# Reading the Surface of a Hemerythrin-like Domain, One Side Chain at a Time

What should a binder do with a glutamate that sits on a helix beside leucines and methionines? That acidic residue is the most distinctive feature of this site. It offers a charge to pair with, while its neighbors offer grease. The target is a hemerythrin-like domain-containing protein from Rhodocyclales, and the binder is a minibinder of 64 residues. Everything here, structures and binding effects alike, is computed; nothing has been measured.

The target's sequence: MEIVRPGLITGNKVIDQQHQDILTLAREAMSHFDESRGGNSSEFHTLLNNLATLAARHFHTEEALLRRNGCPTLEAHQKEHAAFSERILDLLMKAMAGNLDRSGLLGVMEDWTTHHLLVSDAACSPYLQERKHSDSTHTG

The binder's starting sequence: MTPKERLEQAFEDRALPLRVMIGRLQRRLAAGEDPEVMRAAIRAFRRGQAQNVRDFRRELRALQ

The glutamate is the target's Glu86. Around it lie the target's Leu89, Asp90, Leu92, Met93 and Met96, and across from these a second stretch with Asn49, Ala52, Thr53, Ala56, Arg57 and His60. The binder meets them with two helices. From helix 1, Arg28 forms salt bridges with Glu86 and Asp90; from helix 2, Phe45 lies against Asn49, Ala52, Leu89 and Leu92. This starting design is our first template, and each mutant is compared with the template of its moment.

## The greasy strip along Leu89 and Met93

What happens if a leucine in the middle of binder helix 1 becomes a larger, aromatic residue, Leu25Phe? The mutant is predicted to bind far worse, so the template stays. Leu25 rests against the target's Leu89. With Phe25 the model finds no dependable arrangement, so there are no new contacts to read. A likely reason is size: the ring may need more room than this spot has.

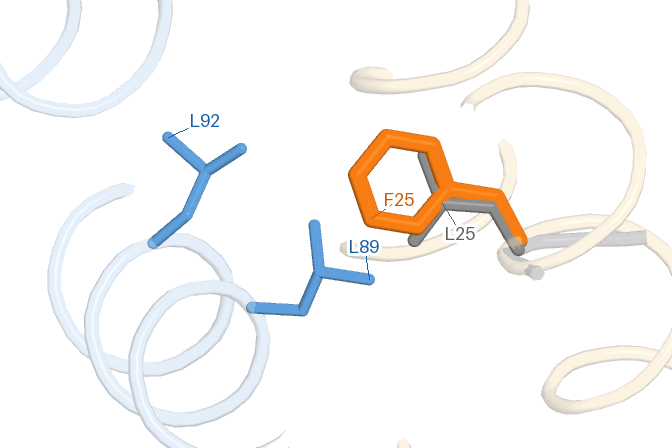
Leu25Phe laid onto the template's pose, with the old side chain gray, the new one orange and the target's Leu89 and Leu92 blue. Only one of the repeated predictions is pictured each time, with dashes for its possible hydrogen bonds; the text counts only contacts that most of the models share.

Does the same kind of enlargement suit helix 2, where Val37Phe swaps a small side chain for a bulky one? This edit is predicted to be strongly deleterious, and the template is unchanged. Val37 touches the target's Met93 and Met96, and the mutant's placement cannot be trusted. Both residues are hydrophobic, so added bulk is again the plausible culprit.

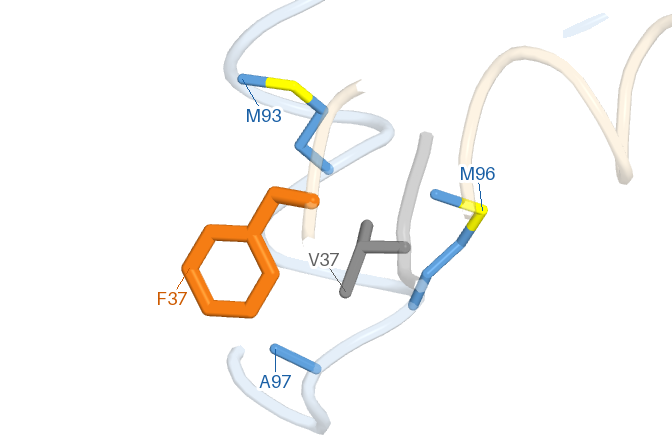
Val37Phe, shown with the target's Met93, Met96 and Ala97.

Now consider a position that does not reach the target: can Ala31Asn, near the end of helix 1, matter at all? It is predicted to improve binding, and the mutant becomes the new template. Neither Ala31 nor Asn31 holds a steady contact with the target. The changes appear elsewhere: the binder's Asp13 gains a salt bridge with the target's Arg57, Leu16 reaches Ala56 and Met21 reaches Leu92, while Pro17 lets go of Arg57, Arg24 of Leu89 and Val37 of Met93. The edit may act through a small shift of the binder, but the contacts do not prove it.

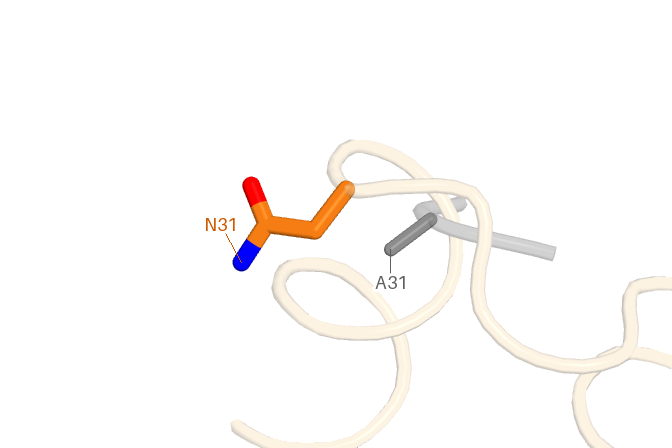
Ala31Asn, with no target residue close enough to be drawn.

Could phenylalanine at position 25 fare differently in this new template if a neighbor on helix 2 changes too, as in Leu25Phe with Ala41Ser? The pair ranks far lower, and the template stands. Leu25 now touches both Leu89 and Met93 of the target, and Ala41 also touches Met93. Neither replacement can be placed with confidence. Phe25 was harmful alone in the earlier template, which makes it a suspect, but the serine's share cannot be separated.

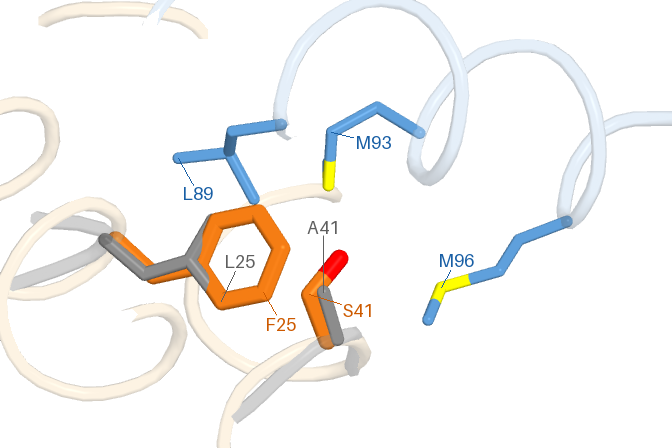
Leu25Phe and Ala41Ser laid onto the template's pose, with the target's Leu89, Met93 and Met96.

## The acidic pair, Glu86 and Asp90

What if two charged positions on helix 1 change together, Asp13Arg and Arg28His? Predicted affinity is far lower, and the template is kept. Asp13 pairs with the target's Arg57, so an arginine there would set like charge against like. Arg28 bridges Glu86 and Asp90, hydrogen-bonds through its side chain to the backbone of Glu86, and lies along Leu89. The mutant has no reliable pose, and the two edits cannot be weighed separately.

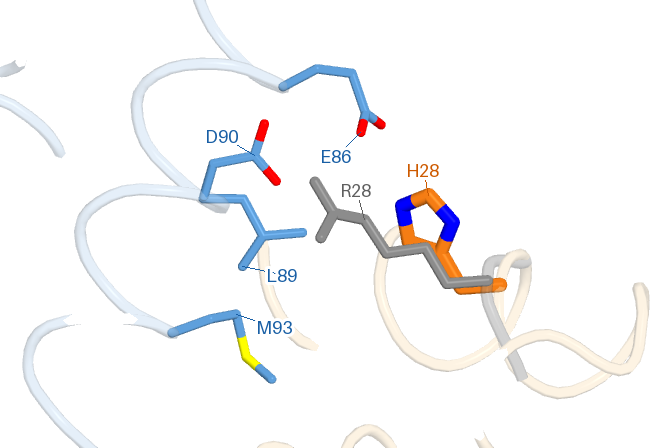
Arg28His laid onto the template's pose, with the target's Glu86, Leu89, Asp90 and Met93.

Then let us change that arginine alone: can an aromatic residue with a hydroxyl, Arg28Tyr, stand in for it? It is predicted to impair binding severely, so Arg28 remains. The old side chain served two acids and a leucine at once; for the new one, no trustworthy contacts emerge. Tyrosine is normally uncharged, so it cannot replace the salt bridges, and that loss is the simplest explanation.

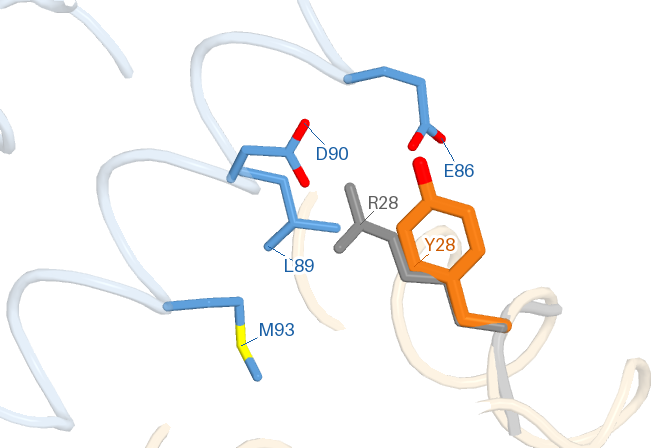
Arg28Tyr laid onto the template's pose, with the target's Glu86, Leu89, Asp90 and Met93.

One turn earlier on the same helix, would a ring carrying a polar group do at position 25, as Leu25Tyr? No: this mutant is predicted to bind far worse, and the template does not move. Leu25 sits against the target's Leu89 and Met93, both hydrophobic. The model cannot seat Tyr25 with confidence. Like phenylalanine, tyrosine is bulkier than leucine, which fits the idea of limited space.

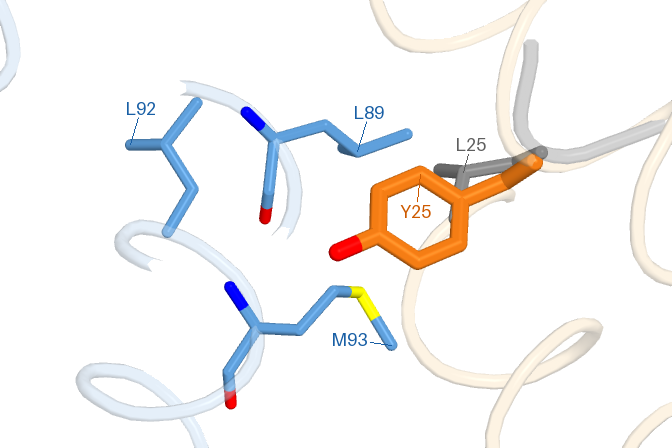
Leu25Tyr laid onto the template's pose, with the target's Leu89, Leu92 and Met93.

If Arg28 already faces the acids, does helix 1 need its other nearby arginine, or can Arg24Met replace it? The methionine mutant ranks higher and becomes the template. Arg24 had a salt bridge with the target's Glu86 and touched Ala82 and Ser85. Met24 gives up the bridge and Ala82, keeps contact with Ser85 and Glu86, and gains Leu89. Trading charge for a hydrophobic contact may pay here.

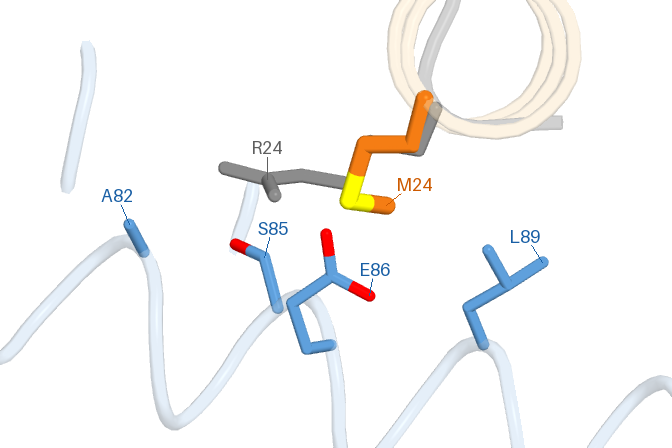
Arg24Met, shown with the target's Ala82, Ser85, Glu86 and Leu89.

How much of that methionine is needed? Met24Ala cuts it to a stub, and comes with Arg57Ile on the binder's helix 2. Together they are predicted to be highly deleterious, and neither is carried forward. Met24 touches Ser85, Glu86 and Leu89 of the target, which alanine is probably too short to cover. The binder's own Arg57 has no steady target contact, yet its edit could still contribute. No confident arrangement is available to settle the matter.

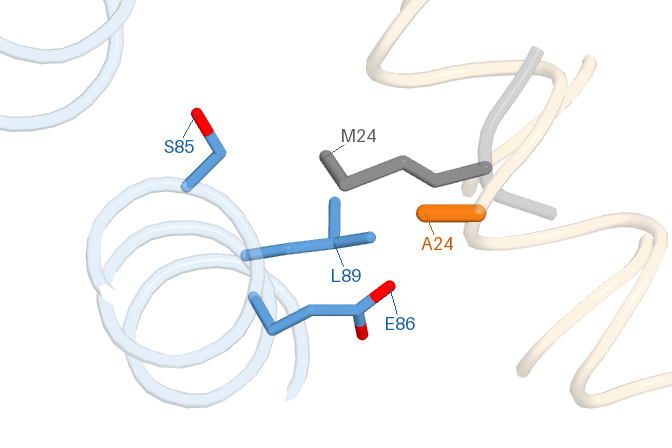
Met24Ala, shown with the target's Ser85, Glu86 and Leu89.

Is positive charge all that position 28 requires? Arg28Lys keeps the charge and changes the group that carries it. Predicted affinity still falls far, and the template holds. Arg28 bridges Glu86 and Asp90 while lying against Leu89, and the lysine version yields no pose to rely on. Charge alone, it seems, is not enough; arginine's larger charged group may be better suited to serving both acids.

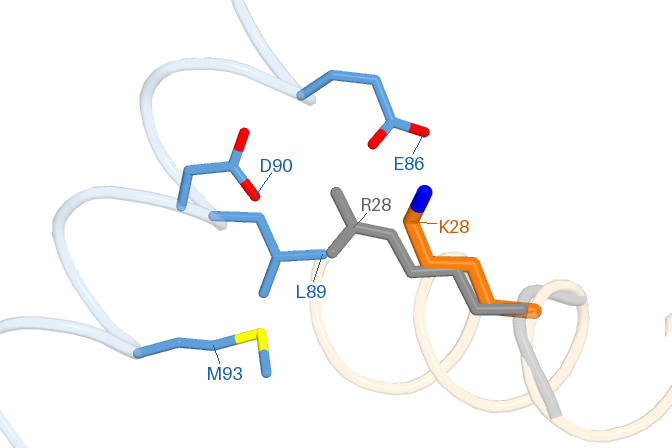
Arg28Lys laid onto the template's pose, with the target's Glu86, Leu89, Asp90 and Met93.

## The margins and the aromatic anchor

What about filling the edges of the interface, with Val20Ile on helix 1 and Ala44Phe on helix 2? The double mutant is predicted to bind far worse and is set aside. Val20 only grazes the target's Ala56, and Ala44 only grazes Met96. Both edits add bulk, and overcrowding is a fair guess, but the pose is too uncertain to show which edit does the harm.

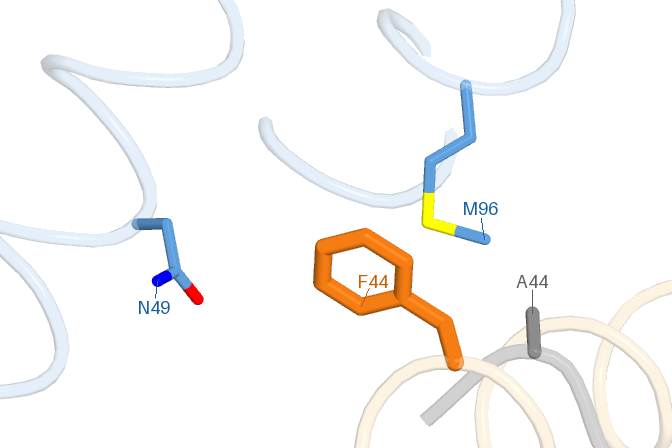
Ala44Phe, shown with the target's Asn49 and Met96.

Back at position 28, can sheer surface area make up for lost charge in Arg28Trp? It ranks far lower, leaving the template as it was. Tryptophan could in principle cover Leu89, but it carries no positive charge for Glu86 and Asp90. The model offers no settled placement for it, and the missing charge is again the likeliest reason.

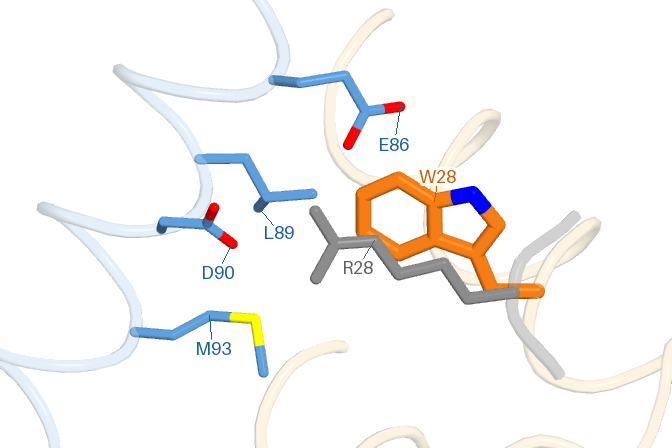
Arg28Trp laid onto the template's pose, with the target's Glu86, Leu89, Asp90 and Met93.

Helix 2 has an aromatic residue of its own, so does it need the ring, or will Phe45Leu do? The edit is predicted to be strongly deleterious, and Phe45 stays. In the present template it spans the target's Leu89, Leu92 and Met96. Leucine is also hydrophobic but smaller, and probably fills less of the space among them. The mutant's own contacts cannot be read with confidence.

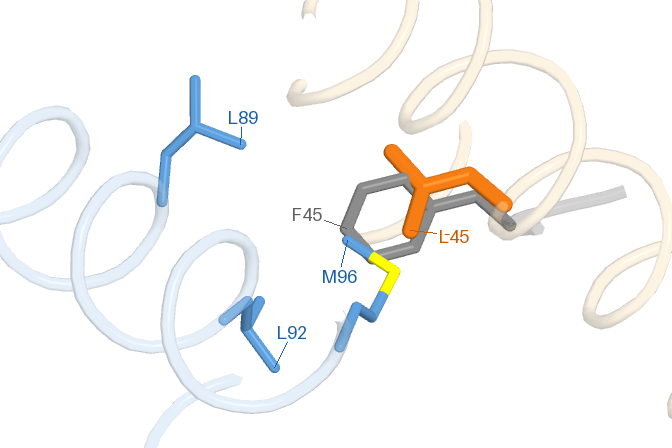
Phe45Leu, shown with the target's Leu89, Leu92 and Met96.

## Helix 1 between the two target stretches

What if the proline early in helix 1 gives way to a long, flexible side chain, Pro17Met, while Ile42Leu alters helix 2? This mutant is predicted to bind far better, and both edits enter the template. Pro17 touches the target's Thr53 and Ala56; Met17 keeps both and adds Ala52. Position 42 has no steady target contact before or after. The wider reach of Met17 is a reasonable explanation, though the two edits were never separated.

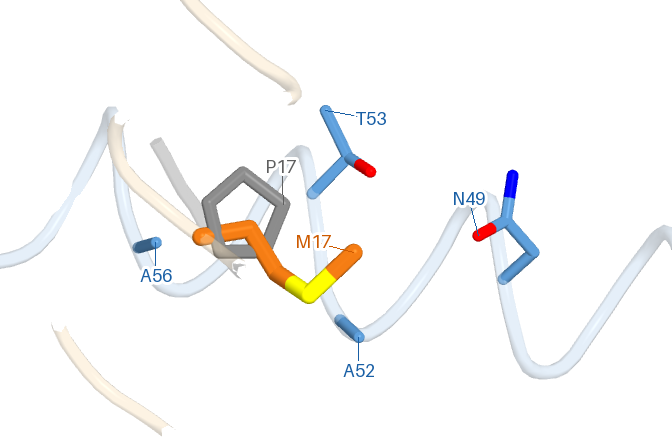
Pro17Met, shown with the target's Asn49, Ala52, Thr53 and Ala56.

Can a charge be tolerated deeper in the same helix, as Met21Glu? It is predicted to impair binding, plainly though less drastically than many edits here, and Met21 is retained. Methionine touches the target's Ile88, Leu89 and Leu92; glutamate keeps the two leucines but loses Ile88. A negative charge among hydrophobic side chains is probably poorly paid for.

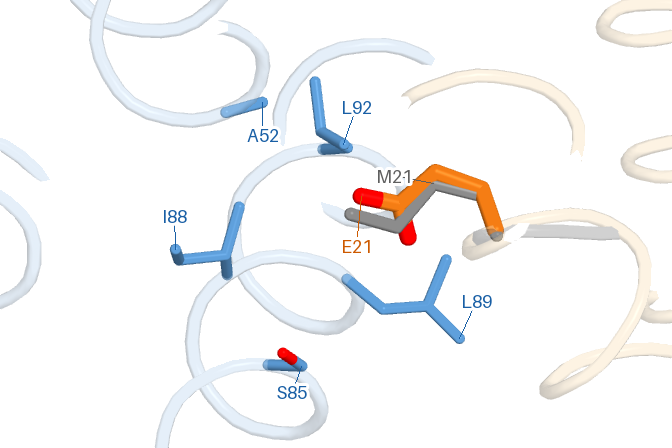
Met21Glu, shown with the target's Ala52, Ser85, Ile88, Leu89 and Leu92.

With the template now changed, would arginine serve again at position 24, as Met24Arg? The edit is predicted to be roughly neutral, so the template keeps its methionine. Arg24 regains the salt bridge with Glu86 and the contact with Ala82, keeps Ser85, and loses Leu89. The gain in charge pairing and the loss of hydrophobic contact may nearly cancel.

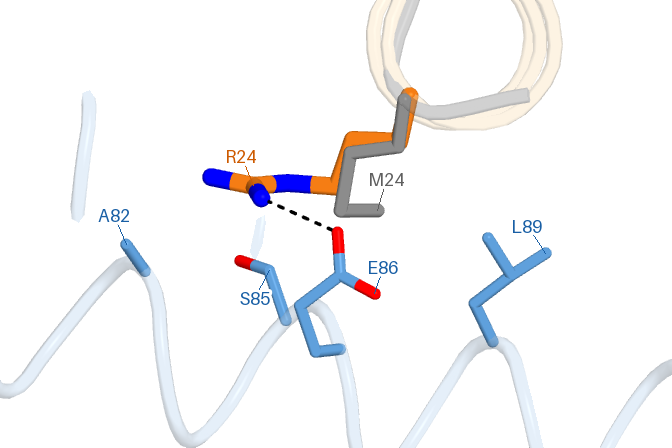
Met24Arg, shown with the target's Ala82, Ser85, Glu86 and Leu89.

Finally, might two tyrosines succeed together, Leu25Tyr with Arg28Tyr? They are predicted to bind far worse, and the template stands. The pair gives up Leu25's place against Leu89 and Met93 as well as Arg28's bridges to Glu86 and Asp90, with no dependable pose in return. Each tyrosine was also harmful alone in an earlier template, so the result is consistent with both losses.

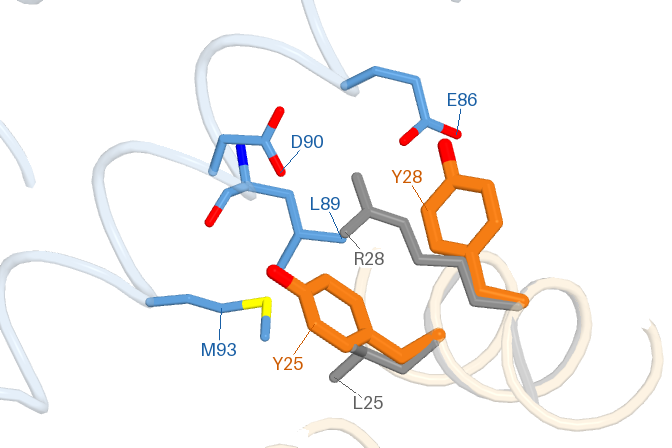
Arg28Tyr and Leu25Tyr laid onto the template's pose, with the target's Glu86, Leu89, Asp90 and Met93.

## What this target wants from a binder

The last template is the best design overall, predicted to bind far better than the start. It carries Pro17Met, Arg24Met, Ala31Asn and Ile42Leu.

The final sequence: MTPKERLEQAFEDRALMLRVMIGMLQRRLANGEDPEVMRAALRAFRRGQAQNVRDFRRELRALQ

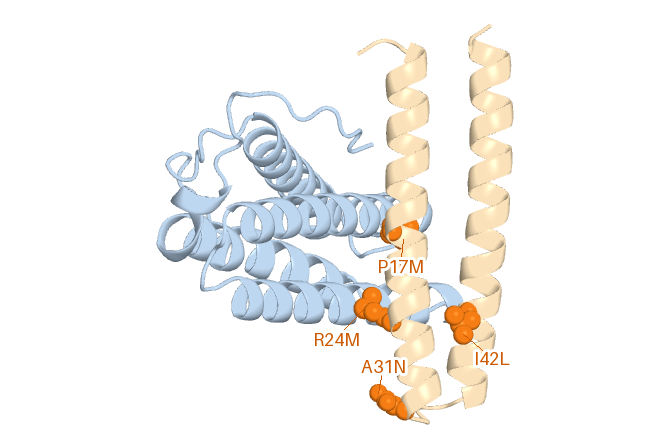
The whole final complex, with the target pale blue, the binder pale orange and the side chains that differ from the start as orange spheres.

Which positions carry this interface? The predictions favor an arginine at 28, facing Glu86 and Asp90; histidine (tested only alongside another edit), tyrosine, lysine and tryptophan all rank far lower. They favor leucine at 25, against Leu89 and Met93, over either phenylalanine or tyrosine, and phenylalanine at 45 over leucine.

Along helix 1, they favor methionine at 21, where glutamate costs affinity. At 17, methionine arrives with a large predicted gain, shared with the edit at 42. Position 24 is more forgiving: methionine ranks above arginine in one template and level with it in a later one, while alanine fails only in company with a second edit. Asn31 helps without touching the target, a reminder that contacts do not explain everything.

What should be avoided? The predictions speak against extra bulk at 25 and 37, and against losing arginine at 28. They also urge caution about enlarging 20 and 44 together, or reversing the charge at 13, where Asp13 pairs with the target's Arg57, though that reversal was never tested alone. In short, this site appears to want one well-placed arginine for its acids and closely fitted hydrophobic side chains for nearly everything around them.